Student: How does this antibody Fv sit on its target, a DUF1330 domain-containing protein from Emcibacter?

Starting design: VH: EVQLQESGPSLVKPSQTLSLTCSVTGDSITSYSWSWIRKFPGNKLEYMGYIGSSGSTYYHPSLKSRISITRDTSKNQYYLQLNSVTTEDTATYYCASSGFSVWGAGTTVTVSS VL: DIVLTQSPATLSVTPGDSVSLSCRASQSIRRLLHWYQQKSHESPRLLIKYASTLESGIPSRFSGSGSGTDFTLSINSVETEDFGMYFCQQSKNSSLTFGGGTKLEIK

Target: MYVFPTDKQIEEFTARDPDLPMLMVNLVRFRENAFYPDGSRFTPCSGQTAFEERYAGPASQIAEAMGARLVIGEAVRQIFVGPEDEKWHRFYLLYYPETRIFLDLLVMPEFLDLSVHRTAGSLDARMIICDGPDVPNGLIKDFRP

The predicted pose of the binder on its target:
Amino acid sequence: MYVFPTDKQIEEFTARDPDLPMLMVNLVRFRENAFYPDGSRFTPCSGQTAFEERYAGPASQIAEAMGARLVIGEAVRQIFVGPEDEKWHRFYLLYYPETRIFLDLLVMPEFLDLSVHRTAGSLDARMIICDGPDVPNGLIKDFRP
Amino acid sequence: EVQLQESGPSLVKPSQTLSLTCSVTGDSITSYSWSWIRKFPGNKLEYMGYIGSSGSTYYHPSLKSRISITRDTSKNQYYLQLNSVTTEDTATYYCASSGFSVWGAGTTVTVSS
Amino acid sequence: DIVLTQSPATLSVTPGDSVSLSCRASQSIRRLLHWYQQKSHESPRLLIKYASTLESGIPSRFSGSGSGTDFTLSINSVETEDFGMYFCQQSKNSSLTFGGGTKLEIK
């Protein structure tokens, strides 16, 4: 179960050129019930409500104001290939025109204040960094159901 | 409902330390970052700094040598200390959530002999 | 520090007029610009987040626009309750700064 990067993963990321575009693949598995720190006065809710309504909604507003964009978000129906016990509830694809936008989010108090909701709602997560300068417009443009 | 209330002295002598308390109700102070802002005579607002959910702090560089922001999680309070005050520190002091969506009522502090 | 310059310093209007208040940043802050109203003897009140997002409970006659360095708060058909101080504030970095304010007053 992984919700936060390790120190080594952070160190590797900080060596990235902050001017490079970045595409972030997100997978999240929600807790059944959100788990908040002791003394919190947040109303009890499902893990999905904590993650999507209390964290992702406001967080996306901040990220969009900084120039990032949600490309697509979908419910995960099935893990067709993978470990049989692997489970994900939600997929998000985020585009950062510059990597520095994400670095700046990580130190912004308004964004950090939302992290309690991400932690409370998440049982497991993946955040996978791809290079963005080669994101083909044709790939998104040619994907027509 | 999150509510903030400032308390402390209304009068402080030059060279002393200004100490203010912000009492937070409706949420745990460990769940958010909390800020201090002041408004000078003449309507100029100045951001002073914050204390984060982890207890880490940020102080505006112009105040860094004189300011301290601390908290007491058992009392659900956070504090401002400003050392070596002068008459130029006369202002209305506000506590606020870091997104500034919730503000205290403000407390006016006069620095005068 | 990122300097926010508000203009005009004072704006005298008659209720029913429509007005625009300017905030200019010394460097690009993308859309990380927020607007506040402060009436006499009150705490600041958040009106607009992220240049253009109206805060819940704020009347629709308030709107915001801009990106980069130039930002505008617009009030369509000013009401008597709208008179007071208006401040912009940037959140691009940890050294948050406020503009000097615009006083909206009755003509």

Tutor: Every structure and binding outcome here is computed, not measured. Numbering runs sequentially along each chain.

Light-chain R30, R31 and L32 in CDR-L1 gather around target A65 and M66, with the first also pairing with target E98. Light-chain Y50 lies against the same helix, and light-chain K49 forms a salt bridge with target E110. Heavy-chain Y32, S33 and S98 surround target D113, while heavy-chain Y50 rests on target P109.

Student: The first step is light-chain S94L, at a CDR-L3 serine with no steady target contact. How does it change affinity?

Tutor: It is predicted to raise it, so this becomes the running best. The leucine brushes target V107, M108 and P109, perhaps giving that nonpolar patch a little cover.

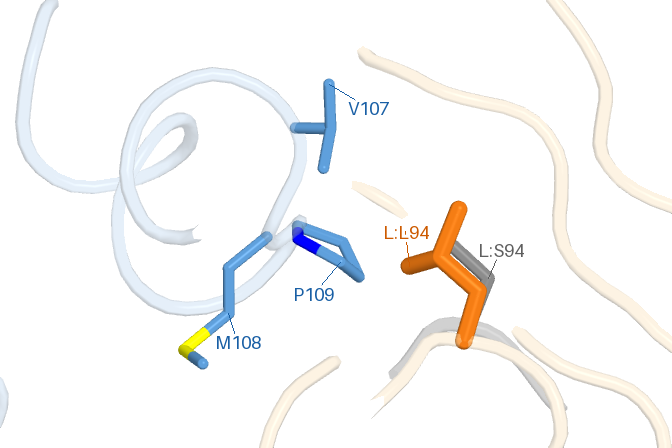
Light-chain S94L beside target V107, M108 and P109, with the old side chain gray, the new one orange and target residues blue. In every panel, a dashed line is a polar contact in that particular model; the description keeps to bonds found in a majority of the models.

Student: Take heavy-chain S28A + heavy-chain S98T + light-chain Y50S. The old residues, respectively, graze target G39, hydrogen-bond to target D113, and lie against target I62 and A65 while bonding to E110. Does the binder stick better?

Tutor: No, predicted binding is far worse, and the running best stays. The variant cannot be placed reliably. Losing the tyrosine's ring and reach may matter, but the mutations cannot be separated.

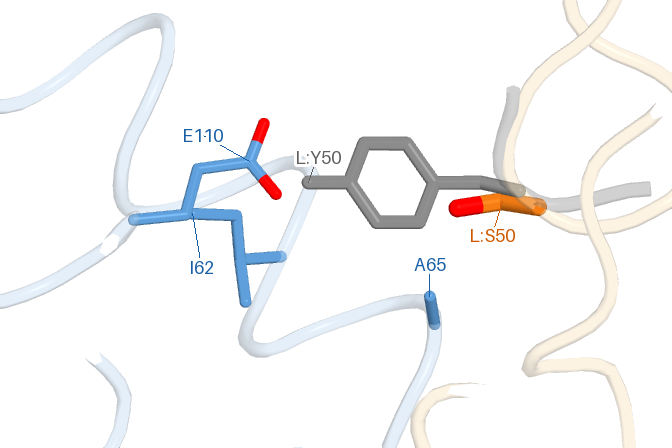
Light-chain Y50S, laid onto the earlier pose, with target I62, A65 and E110.

Student: Next is heavy-chain S98Q + light-chain R30I + light-chain L94F. The serine bonds to target D113, the arginine holds target M66 and E98, and the leucine skims target V107 to P109. Does this favor or disfavor binding?

Tutor: It strongly disfavors predicted binding and is dropped. There is no trustworthy pose to inspect. Isoleucine cannot keep the salt bridge, and the larger glutamine and phenylalanine might crowd their sites.

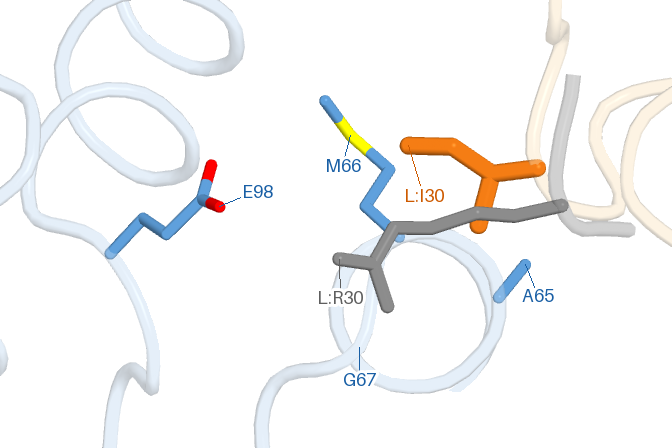
Light-chain R30I with target A65, M66, G67 and E98.

Student: In heavy-chain Y32E + heavy-chain S54D + light-chain R31G, the old tyrosine touches target F42 and D113, the serine has no steady partner, and the arginine meets target A65. Gain, loss, or wash?

Tutor: A large predicted loss, so nothing is kept. The complex is too uncertain to show contacts, though added negative charge near target D113 could be repulsive, and glycine could loosen CDR-L1.

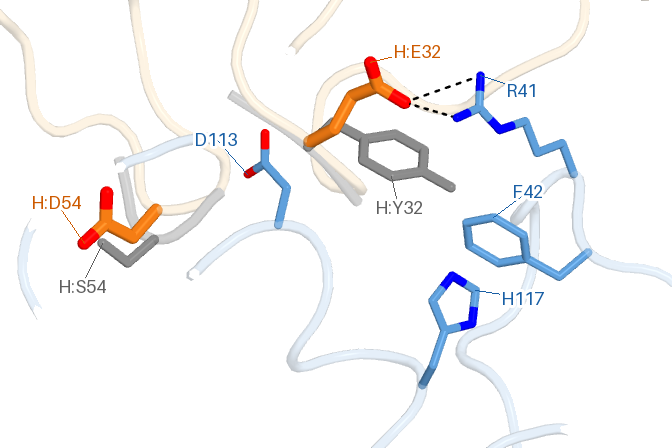
Heavy-chain Y32E + heavy-chain S54D with target R41, F42, D113 and H117.

Student: Light-chain L32M replaces a leucine resting on target M66. Would it bind weaker than the running best, or stronger?

Tutor: Stronger, by prediction, and it is carried forward. Methionine reaches target A65, M66 and M108, and light-chain K92 now settles against target M66. A longer, unbranched side chain probably fits this nonpolar surface more closely.

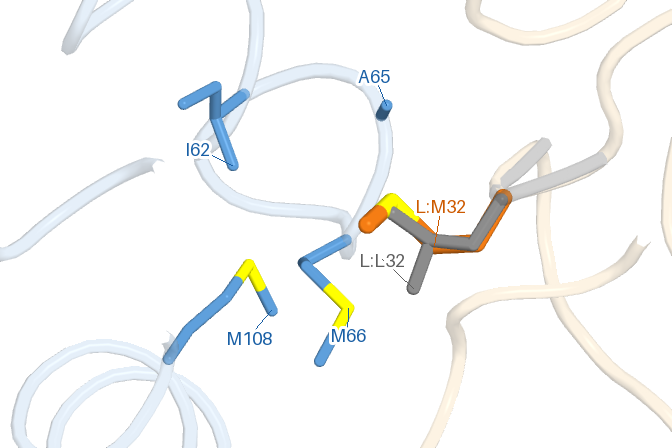
Light-chain L32M with target I62, A65, M66 and M108.

Student: Consider heavy-chain D27L + light-chain Y50H + light-chain L94I. The aspartate grazes target R41 and F42, the tyrosine covers target Q61, I62 and A65 and bonds to E110, and the leucine brushes target V107 to P109. What's the effect?

Tutor: Negative, and heavily so in the prediction, so the running best stands. Light-chain H50 keeps the helix contacts but loses the hydrogen bond, and light-chain I94 has no steady contact. Those losses may outweigh the gains: heavy-chain L27 and S28 lean on target F42 and S40, respectively, and light-chain R31 bonds to the backbone of target E64.

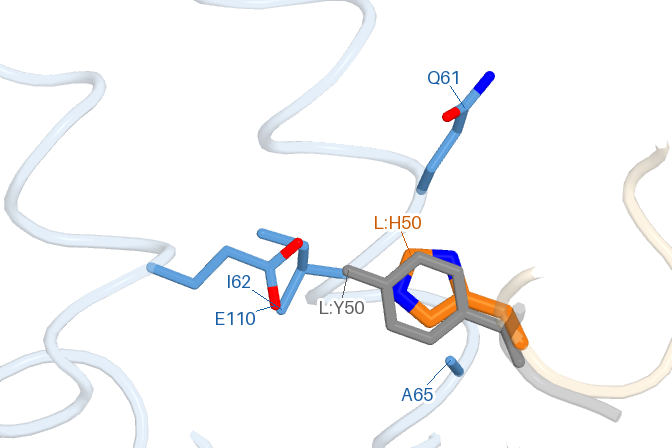
Light-chain Y50H with target Q61, I62, A65 and E110.

Student: Light-chain R31K changes a residue that lies on target A65 and shares a backbone hydrogen bond with it. How does affinity respond?

Tutor: It is expected to stay about the same, and the mutation is not kept. Lysine makes the same contacts, which evidently don't need arginine's tip.

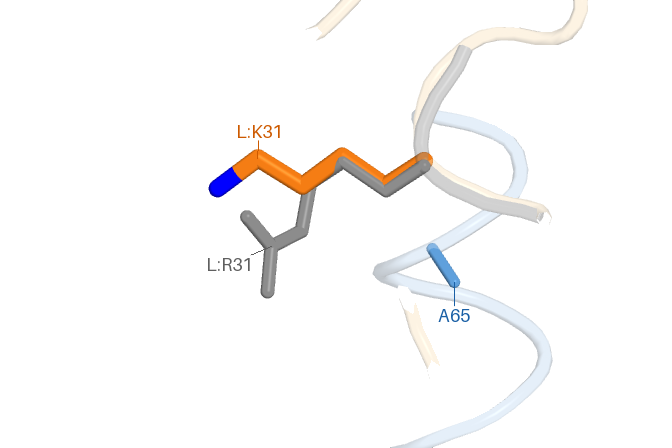
Light-chain R31K with target A65.

Student: With light-chain R30Y, the old arginine touches target M66, bonds to its backbone and pairs with target E98. Does tyrosine stick better?

Tutor: No, modelled binding is worse, so arginine stays. Tyrosine still touches target M66 but misses its backbone, and a hydrogen bond to target E98 replaces the salt bridge. Light-chain K92 also leaves target M66, although light-chain T53 gains a bond to target Q61. A positive charge probably suits this spot better.

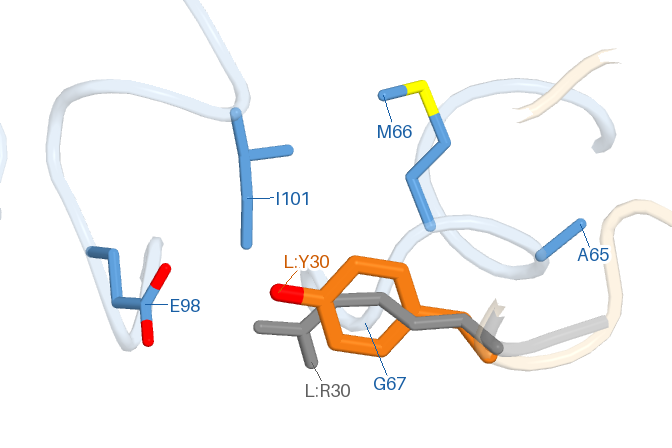
Light-chain R30Y with target A65, M66, G67, E98 and I101.

Student: Now heavy-chain Y32H + heavy-chain S53Y + light-chain R31Y. The tyrosine meets target F42 and D113, the serine just reaches target D113, and the arginine sits on target A65. Is binding favored or disfavored?

Tutor: Strongly disfavored in the prediction, and the variant is discarded. No dependable arrangement emerges, so contacts cannot explain it, though the new tyrosines may be too bulky.

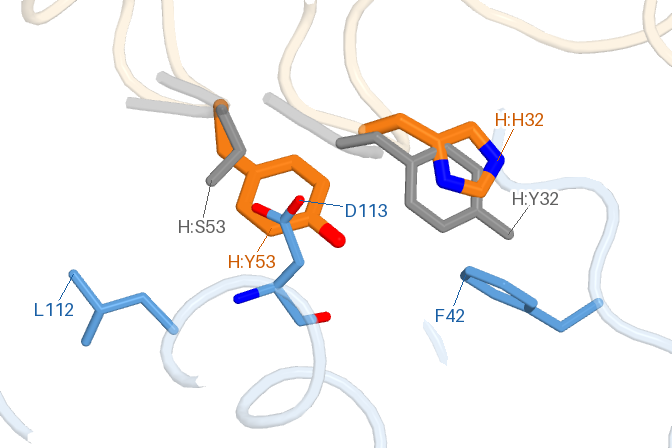
Heavy-chain S53Y + heavy-chain Y32H, laid onto the earlier pose, with target F42, L112 and D113.

Student: Then comes heavy-chain Y32I + light-chain R31K + light-chain K92R. Beforehand, the tyrosine touches target F42 and D113, the arginine target A65, and the lysine target M66. Gain, loss, or wash?

Tutor: A predicted gain, and all three enter the running best. Light-chain R92 stays on target M66 and adds a salt bridge to target D104. Heavy-chain I32 keeps target D113 but loses F42, while light-chain K31 preserves its predecessor's contacts. Arginine's longer reach is a plausible cause, but no variant isolates it.

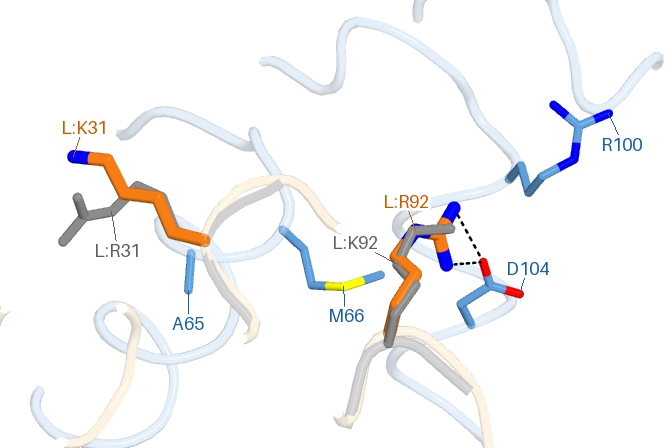
Light-chain K92R + light-chain R31K with target A65, M66, R100 and D104.

Student: Light-chain S91N replaces a serine in faint contact with target M108. Weaker or stronger?

Tutor: Roughly equal, as computed, so serine remains. Asparagine hydrogen-bonds to target E110 while light-chain K49 loses its salt bridge there, which may be an even trade.

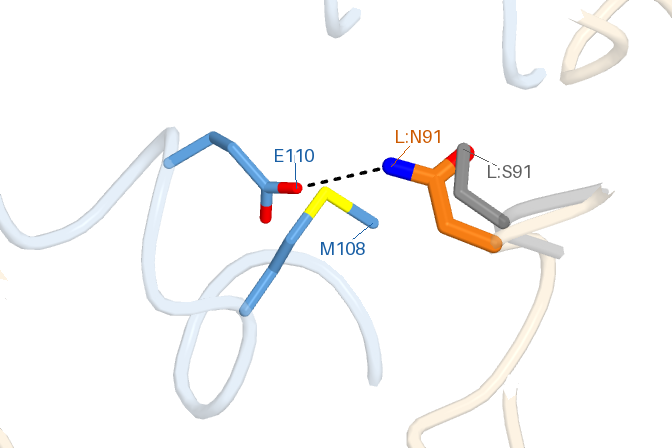
Light-chain S91N with target M108 and E110.

Student: In heavy-chain S33A + heavy-chain Y50L + light-chain R30Y, the old serine bonds to target D113, the tyrosine rests on target P109, and the arginine engages target M66, I101 and E98. What's the effect?

Tutor: Negative, by prediction, and none is kept. Alanine retains only the backbone bond to target D113, and leucine still meets target P109. Light-chain Y30 touches target M66 and I101 without the arginine's polar links. Light-chain L94 settles on target P109, while light-chain R92 nears the like charge of target R100. The lost polar contacts probably contribute, in unknown shares.

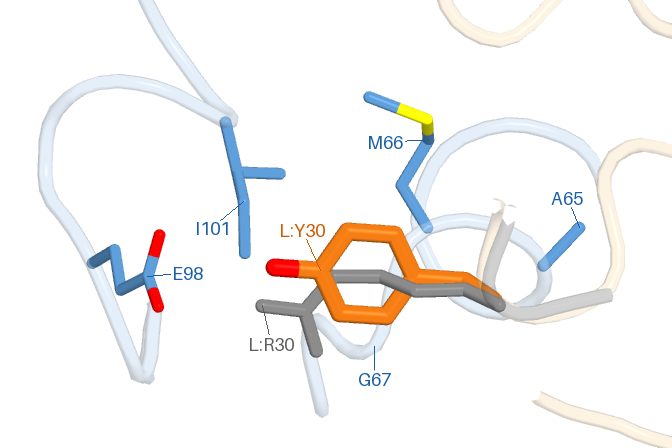
Light-chain R30Y with target A65, M66, G67, E98 and I101.

Student: Light-chain M32L restores leucine where methionine touches target A65, M66 and M108. How does that change affinity?

Tutor: It is predicted to lower it sharply, so methionine stays. Leucine keeps target A65 and M66 but misses M108, and light-chain R92 comes off target M66. This mirrors the forward mutation, suggesting that methionine both fills the site and helps seat CDR-L3.

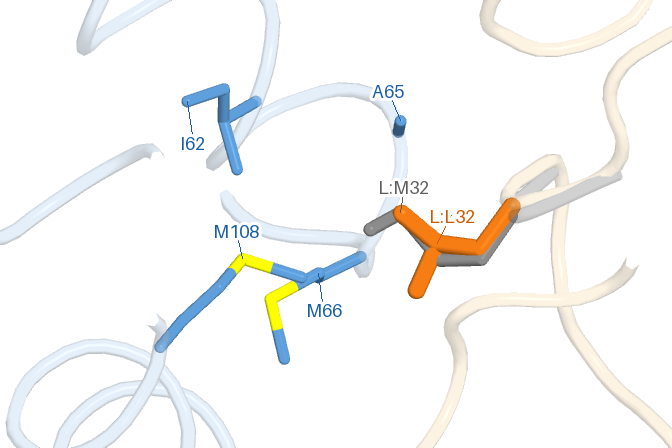
Light-chain M32L with target I62, A65, M66 and M108.

Student: Light-chain N93S changes a CDR-L3 residue with no lasting target contact. Does the binder stick better?

Tutor: No, predicted binding stays roughly where it was, and the running best is unchanged. Serine finds no partner either, which likely explains it.

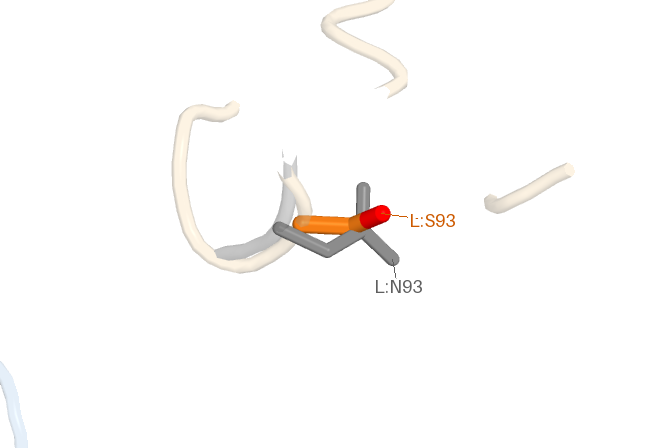
A close-up of light-chain N93S.

Student: Heavy-chain S33G replaces a CDR-H1 serine that bonds to target D113 through both backbone and side chain. Does it favor or disfavor binding?

Tutor: It greatly disfavors modelled binding, so serine is retained. The backbone bond survives and light-chain L94 closes onto target P109, but the hydroxyl's bond is gone. That loss, shared with the earlier alanine, probably matters, and glycine's flexibility may add to it.

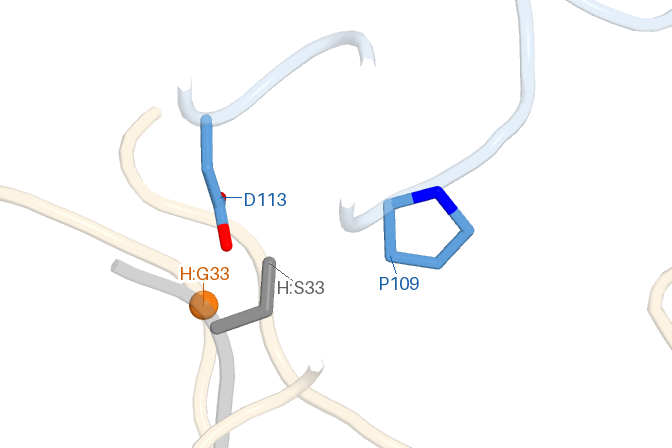
Heavy-chain S33G with target P109 and D113.

Student: Heavy-chain I32P alters the neighboring residue, which leans on target D113. Gain, loss, or wash?

Tutor: A computed loss, so isoleucine stays. Proline still touches target D113, heavy-chain S31 gains a bond to it, and light-chain L94 rests on target P109. These contacts don't explain the loss; proline may strain the loop.

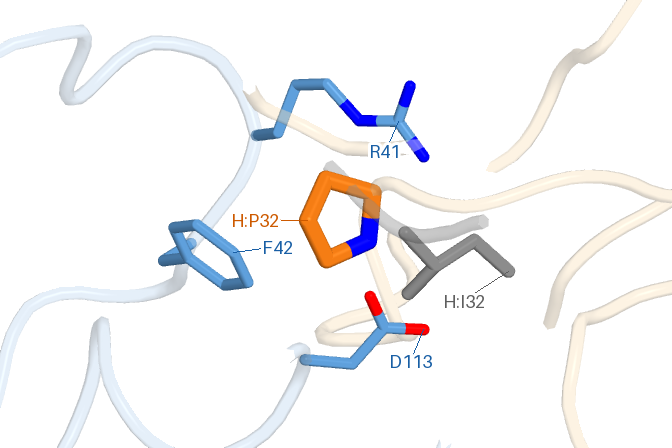
Heavy-chain I32P with target R41, F42 and D113.

Student: Heavy-chain G99T replaces a CDR-H3 glycine that grazes target E110. Would it bind weaker or stronger?

Tutor: Neither, by prediction, and it is not adopted. Threonine also only grazes target E110. Light-chain T53 gains a bond to target Q61 while light-chain K49 loses its salt bridge, and the changes may cancel.

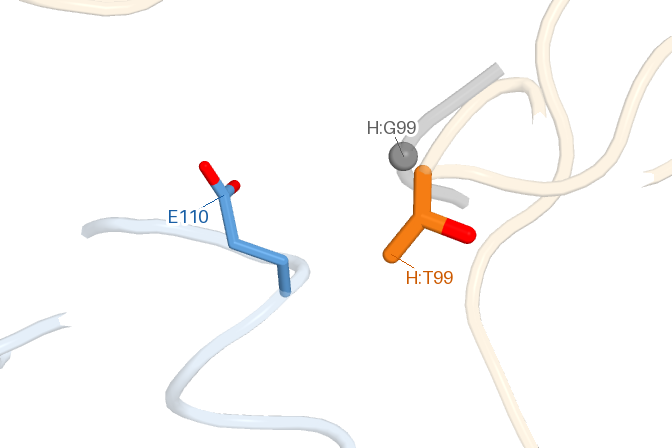
Heavy-chain G99T with target E110.

Student: Which design is best overall?

Tutor: The one carrying heavy-chain Y32I and light-chain R31K + L32M + K92R + S94L. It is predicted to bind far better than the start, with a confidently modelled interface.

Final design: VH: EVQLQESGPSLVKPSQTLSLTCSVTGDSITSISWSWIRKFPGNKLEYMGYIGSSGSTYYHPSLKSRISITRDTSKNQYYLQLNSVTTEDTATYYCASSGFSVWGAGTTVTVSS VL: DIVLTQSPATLSVTPGDSVSLSCRASQSIRKMLHWYQQKSHESPRLLIKYASTLESGIPSRFSGSGSGTDFTLSINSVETEDFGMYFCQQSRNLSLTFGGGTKLEIK

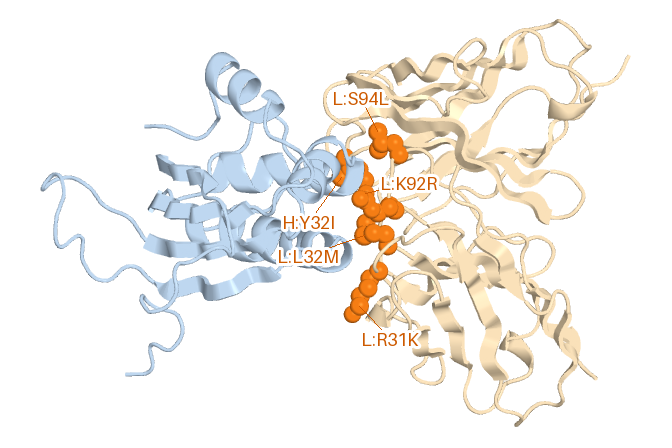
The whole final complex, with the target pale blue, the binder pale orange and side chains that differ from the start as orange spheres.

Student: What does this target want from a binder?

Tutor: The predictions favor nonpolar cover over target A65, M66 and M108, most clearly from methionine at light-chain 32, with leucine at light-chain 94 along the edge. Beside that patch they favor long, positive side chains: light-chain R30 for target E98 and, less certainly, light-chain R92 for target D104.

Target D113 appears to want small hydrogen-bond donors, as heavy-chain S33 and S98 provide. Light-chain Y50 supplies a ring for the helix at target I62 and a hydroxyl for target E110. The evidence for heavy-chain S98 and light-chain Y50 is weaker, since they change only alongside other mutations.

The predictions argue against leucine at light-chain 32, losing the charge at light-chain 30, removing the hydroxyl at heavy-chain 33, and proline at heavy-chain 32. They also show little benefit from a new hydrogen bond that comes at the cost of a salt bridge.